User: How can a small binder cover both greasy strands and a cluster of charged side chains? That is the problem posed by this site on a CYTH domain-containing protein.

The target sequence: MPSNVEIKAKVSDLTQFAQKAAELSQSEGTIIRQHDTFFSCSQGRLKLRDFMNGSGQLIFYERPDTDGPKLSRYSITPTSDPQSLQVVLSEALGVKGEVKKERRLFLIGQTRVHLDTVEGLGHYMELEVAEDLMEKLGVSKESLVTGAYMDLLLKEHKEI

The starting 63-residue minibinder: SFAEALAEFAERNFRKLYRLAKLLGVDSSEKDLRKSPRFYKGGVIISYGDDDEDDDPDDSFLQ

Computed backbone of the complex, before any changes:
């Protein structure tokens, strides 16, 4: 699987950003709607992303408290009934918060350019590039995964 | 080391994205943009800075 790097920032001039992105991508972009519901969860963050088209994703990810770069595991599963799943999880766990946004996606080479309108917050951009980390770093898939977990386990379980 | 290799990968790609952000007219400082970098690999997110905000993985590469 490729690795993604992304950055996020507020956009002050929506029209200028969109115009430059359209020029660089040679397109008007693609509209994607997202309604995220965050549930109360004791061991990280659990959210349901409803794409508002009959599909969605349930996403769990960890939030380790470390200095420097954070290594967080995540799990994603699709759902074909996000509205019913939202009800079940809301009743079982409780809702911590919700985020609704409309995303305009532009493709500039291997870079994904997101222009987001976030309900109640304003306009943001996200830039994302995908790259095959394994080949670029010369590290095997097994070595990469094993090394990261073993380092974390040894650090948290300081035993002989 | 594994951690050093991941940090180098993230920094290299941050520089690519930073240059593009400036071409797109984003006024944020380099310091502010460094608060948000993340990347995803095989069920792992790597992120930088203080995360008081939503740390959701972008699933666009899964499509």
């Amino acid at each position: 699987m490729p690795s993604n790097v992304e950055i996020k920032a507020k956009v002050s001039d929506l029209t200028q950003f969109a115009q430059k992105a359209a020029e660089l991508s040679q397109s008007e972009g693609t509209i994607i709607r997202q309604h995220d519901t965050f549930f109360s969860c004791s061991q990280g963050r659990l959210k349901l992303r409803d794409f508002m088209n009959g599909s969605g994703q349930l996403i769990f990810y960890e939030r380790p408290d470390t200095d420097g770069p954070k290594l967080s595991r995540y799990s994603i599963t699709p759902t074909s009934d996000p509205q019913s799943l939202q009800v079940v999880l809301s009743e079982a766990l409780g809702v911590k918060g919700e985020v609704k946004k409309e995303r305009r996606l532009f493709l500039i080479g291997q870079t994904r350019v997101h222009l987001d309108t976030v309900e109640g917050l304003g306009h943001y951009m996200e830039l994302e590039v995908a790259e095959d980390l394994m080949e670029k770093l010369g590290v095997s898939k097994e070595s990469l995964v094993t090394g990261a977990y073993m380092d974390l386990l040894l650090k948290e379980h300081k035993e002989i | 080391s594994f951690a050093e290799a991941l940090a180098e990968f993230a920094e290299r790609n941050f520089r690519k994205l930073y240059r593009l952000a400036k071409l797109l007219g984003v006024d944020s400082s380099e310091k502010d943009l460094r608060k948000s970098p993340r990347f995803y690999k095989g069920g792992v997110i790597i992120s930088y800075g203080d995360d008081d905000e939503d740390d959701d993985p972008d699933d666009s590469f899964l499509q």

Model: It has to bury nonpolar surface while finding partners for the charges it takes out of water. All structures and binding effects here are model predictions, not experimental findings. Each round mutates the binder and is compared with the parent sequence, the best design so far.

User: Would Pro37Met strengthen the binder's grip?

Model: Yes, predicted binding is much stronger, and this becomes the parent sequence. The loop proline touches target Ile7, whereas methionine reaches both Val5 and Ile7. Its longer, flexible side chain probably covers more of that nonpolar strand.

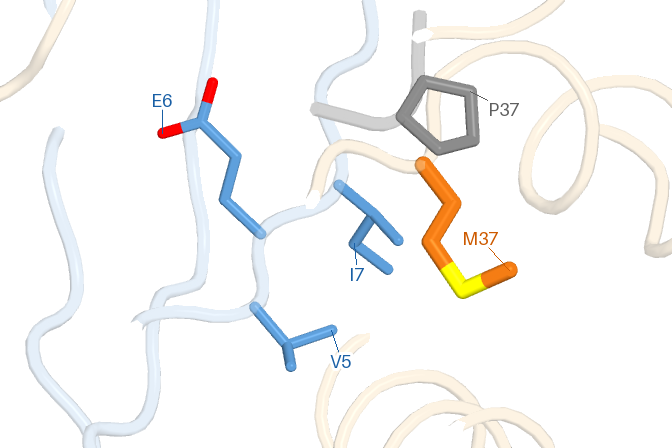
Pro37Met beside target Val5, Glu6 and Ile7, with the old side chain gray, the new one orange and target residues blue. Only one of the repeated predictions is pictured each time, with dashes for its possible hydrogen bonds; the description keeps to bonds found in a majority of the models.

User: What does Asp59Phe do to the strength of the complex?

Model: It strengthens the modelled complex and is kept. Aspartate in this loop hardly reaches the target, while phenylalanine settles against target Lys47, Ile59, Tyr61, Tyr74 and Ile76. Burying a ring in this largely hydrophobic patch plausibly explains the gain.

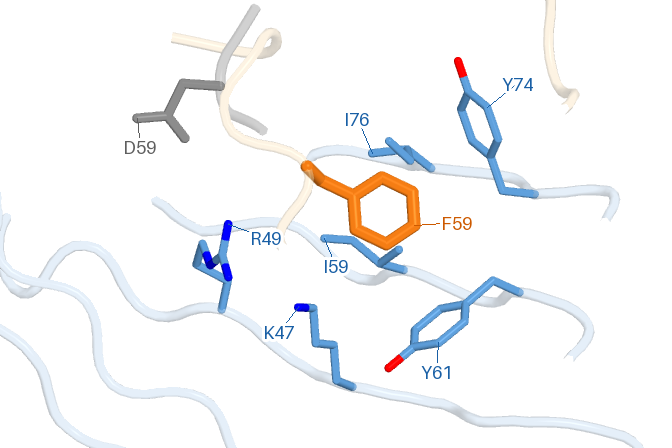
Asp59Phe, with the old binder overlaid on the new pose, near target Lys47, Ile59, Tyr61, Tyr74 and Ile76.

User: Predict the direction in which Val44Gln, Phe59Asp and Ser60Asp together shift affinity.

Model: Downward; predicted affinity drops, so the parent sequence stays. Strand residue 44 keeps target Leu71 but loses Val145. Position 59 gives up its hydrophobic patch, and position 60 its hydrogen bonds to target Arg103 and Glu126. Undoing the previous round probably contributes, though the other mutations may too.

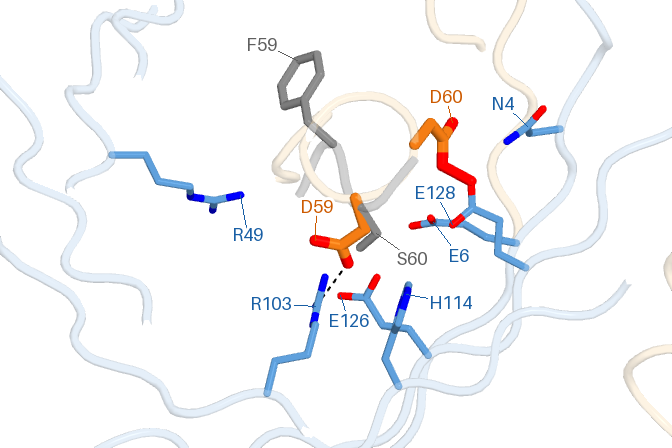
Phe59Asp and Ser60Asp with target Arg49, Arg103, His114 and Glu126.

User: Would Phe9Met, Leu23Glu and Ile45Val tighten the grip?

Model: No, computed binding stays roughly where it was, and they are set aside. In the first helix, Met9 keeps target Glu131 and Leu133 but loses Val5, while Glu23 meets target Leu24. Strand residue 45 retains its backbone hydrogen bond to target Ser72, a bond that needs no particular side chain.

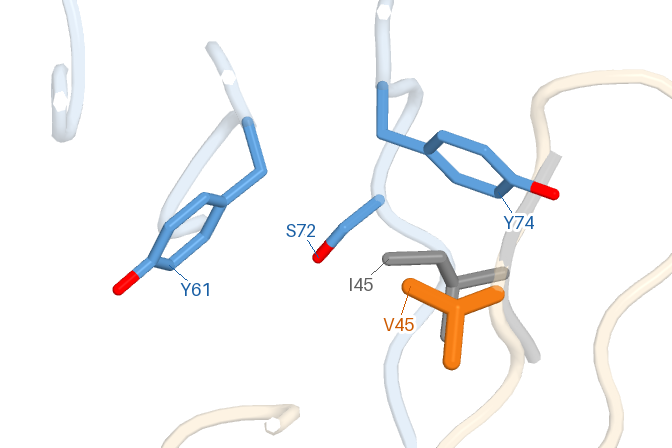
Ile45Val beside target Tyr61, Ser72 and Tyr74.

User: What does Leu62Asn do to the complex?

Model: Nothing notable is predicted, so leucine stays. Both residues in the binder's tail touch target Ile76, and packing against target Gln57 gives way to a backbone hydrogen bond, apparently an even trade.

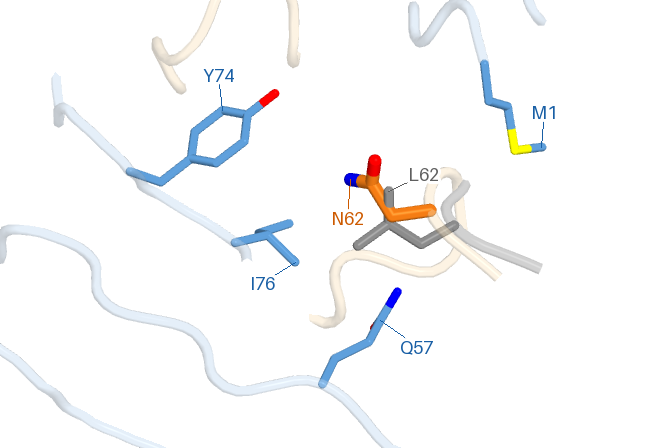
Leu62Asn near target Gln57, Tyr74 and Ile76.

User: Which way does Tyr48Asn shift affinity?

Model: Neither way; expected affinity is about the same, and tyrosine remains. Either loop residue only grazes target Pro69, so the ring seems to contribute little.

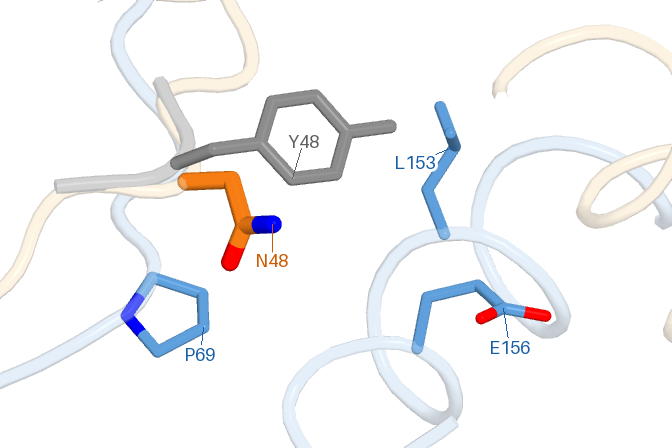
Tyr48Asn with target Pro69, Leu153 and Glu156.

User: Would Ala7Glu strengthen binding?

Model: No, predicted binding holds level, and the parent sequence stands. This first-helix alanine has no lasting target contact, and glutamate merely brushes target His157, so the new charge finds no firm partner.

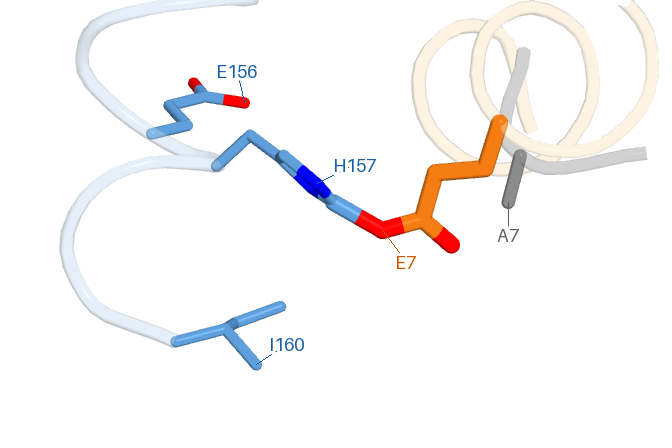
Ala7Glu with target Glu156, His157 and Ile160.

User: What do Leu17Arg, Ala21Ile and Asp58Ser do to the complex?

Model: They weaken it in the model and are dropped. In the first helix, Arg17 gains a salt bridge to target Glu131 but loses leucine's contacts with target Val5, Glu6 and Leu127. Ile21 fits closer than alanine to target Ile7, Met125 and Leu127. In the loop, Ser58 makes hydrogen bonds but forfeits aspartate's salt bridges to target Arg49, Lys101 and Arg103. Adding charge to a greasy patch or removing it from a basic one could each be costly; this round cannot separate them.

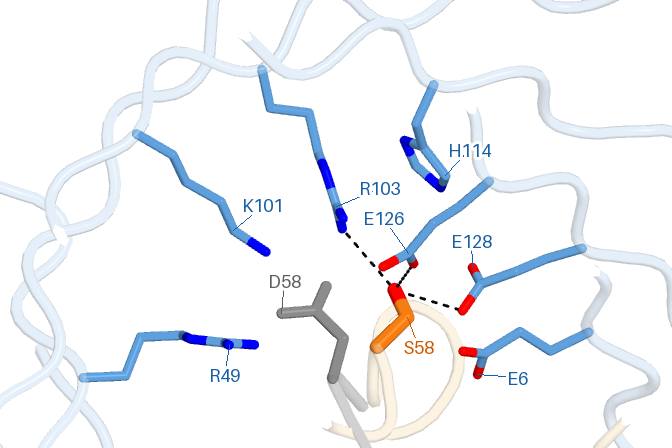
Asp58Ser among target Arg49, Lys101, Arg103, Glu126 and Glu128.

User: Predict how Phe9Met, Val26Glu and Phe39Val shift affinity.

Model: Upward; predicted affinity rises, and all three enter the parent sequence. Met9 keeps phenylalanine's contacts with target Val5, Glu131 and Leu133. Loop residue 26 exchanges target Phe17 for Ala9 while retaining Met125, and strand residue 39 moves from target Ser3 to Val5. That nonpolar pairing may help, but no mutation can take sole credit, and Phe9Met also appears in an earlier neutral set.

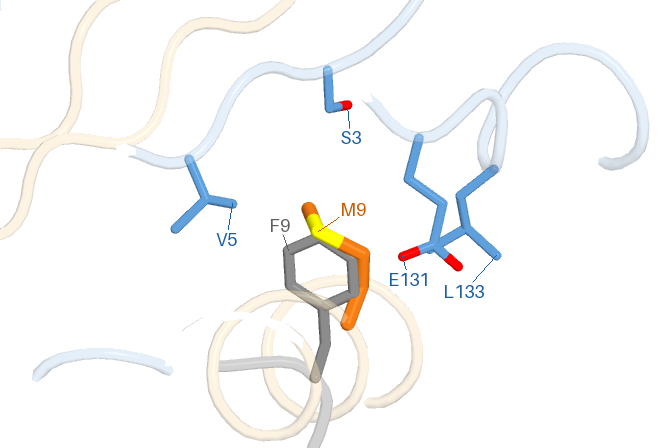
Phe9Met beside target Ser3, Val5, Glu131 and Leu133.

User: Would Val44Ile improve the grip?

Model: No, modelled binding is about the same, so valine stays. The larger strand residue still rests on target Leu71 but loses Val145, suggesting that the extra carbon finds nothing useful to fill.

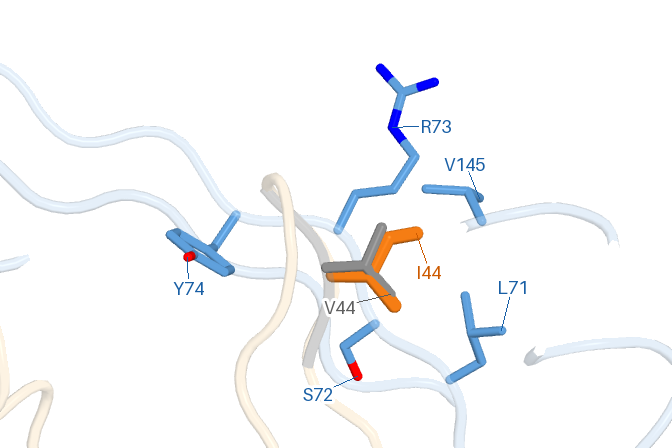
Val44Ile near target Leu71, Arg73 and Val145.

User: What happens to the complex with Ser36Tyr, Val44Ile and Asp56Gly together?

Model: It is predicted to weaken, and none is kept. In the second helix, Tyr36 still touches target Lys8 but loses serine's hydrogen bond to that residue's backbone. Ile44 contacts target Leu71 and Arg73. In the loop, Gly56 loses aspartate's salt bridges to target Arg45 and Lys47, its hydrogen bond to Tyr61 and its contact with Phe38. Since Val44Ile alone is neutral, the lost polar bonds are the likelier cause.

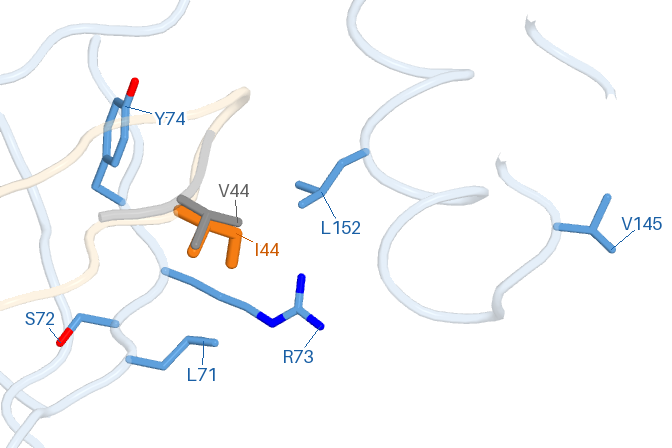
Val44Ile with target Leu71, Arg73, Val145 and Leu152.

User: In which direction does Arg34Lys move affinity?

Model: Neither; computed affinity is essentially unchanged, and arginine remains. This second-helix position keeps its positive charge, and neither side chain steadily engages the target.

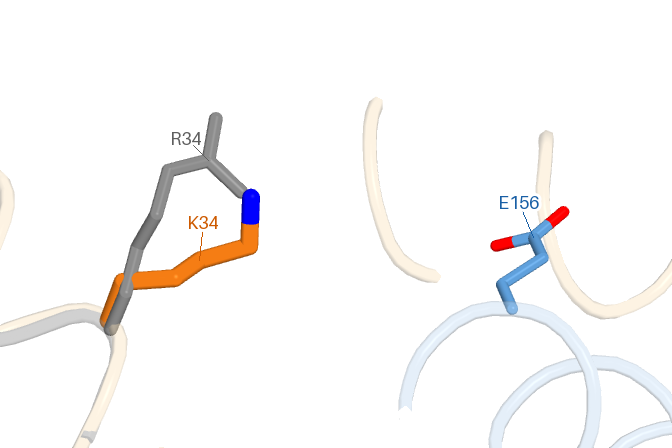
Arg34Lys with target Glu156.

User: Would Lys41Val strengthen the binder's hold?

Model: Yes, predicted binding strengthens, and valine joins the parent sequence. Lysine lies against target Ser3, Met134 and Leu144, while valine touches target Met1 and Ser3. The contacts alone do not explain the gain. Valine's preference for strands may steady this one, which pairs with the target's backbone.

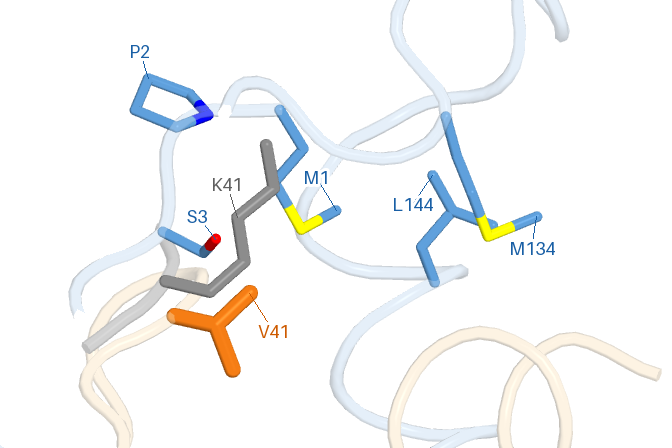
Lys41Val near target Met1, Ser3, Met134 and Leu144.

User: What does Leu17Met do to the strength of the complex?

Model: Nothing notable in the prediction, so leucine stays. From the first helix, methionine reaches the same target residues, including Val5, Ile7, Leu127 and Val129. Either nonpolar chain seems to suit this surface.

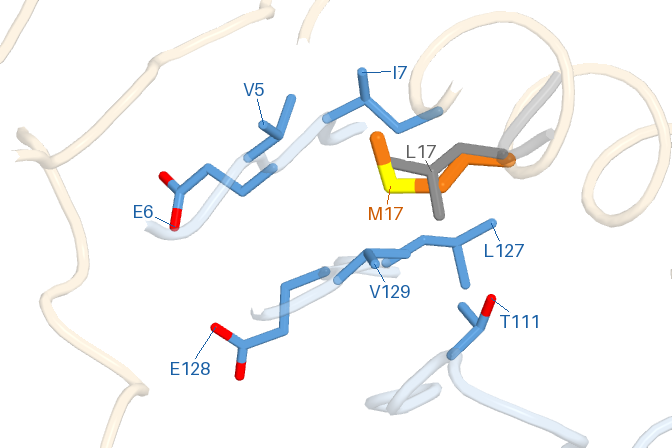
Leu17Met against target Val5, Ile7, Leu127 and Val129.

User: Predict which way Leu24Met shifts affinity.

Model: Neither way; expected affinity stays level, and the parent sequence is retained. This helix position still meets target Phe17, Lys20, Ala21 and Val113, and swaps Leu127 for Met125, one greasy neighbour for another.

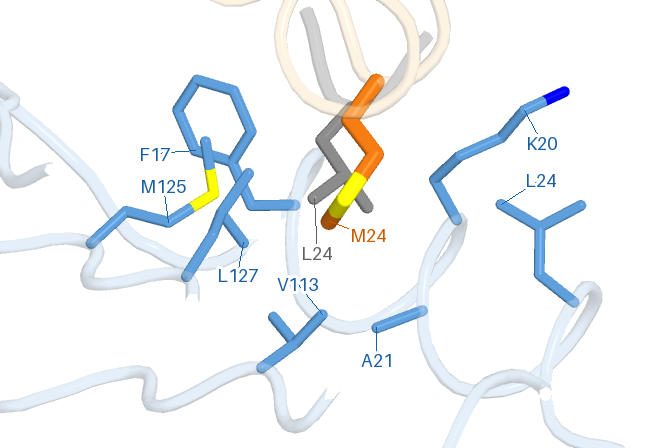
Leu24Met among target Phe17, Val113, Met125 and Leu127.

User: Would Gln63Met strengthen the grip?

Model: No, predicted binding stays roughly where it was, and glutamine remains. Methionine keeps the contact with target Phe51 and adds Ile32, but the binder's chain end may be too mobile to profit.

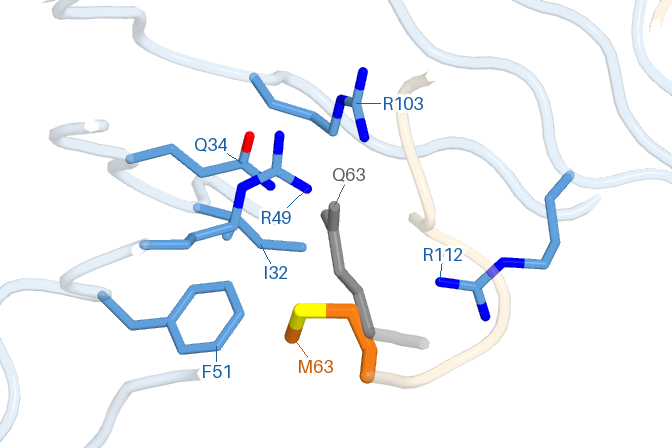
Gln63Met near target Ile32, Phe51 and Arg112.

User: Which design comes out best, and what does this target want?

Model: The best carries Phe9Met, Val26Glu, Pro37Met, Phe39Val, Lys41Val and Asp59Phe. It is predicted to bind far better than the start, with a confidently modelled interface.

Its sequence: SFAEALAEMAERNFRKLYRLAKLLGEDSSEKDLRKSMRVYVGGVIISYGDDDEDDDPDFSFLQ

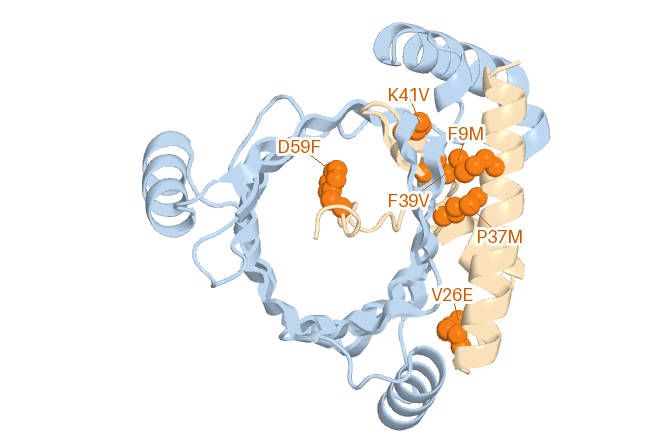
The whole final complex, with the target pale blue, the binder pale orange and side chains that differ from the start as orange spheres.

The predictions favor nonpolar cover for the target's greasy surfaces: methionine at binder position 37 over target Val5 and Ile7, phenylalanine at 59 beside target Tyr61 and Tyr74, and leucine or methionine at binder positions 17 and 24. They also favor valine at 41, with the binder's strands pairing to the backbone of target Asn4, Glu6, Lys70 and Ser72.

For the charged region, they favor keeping binder Asp56 and Asp58 opposite the target's arginines and lysines, and binder Ser36 and Ser60 as hydrogen-bond partners. They argue against removing those groups or putting arginine at binder position 17, though that evidence comes from combined mutations. The substitutions tried at binder positions 7, 34, 48, 62 and 63 bring little predicted change.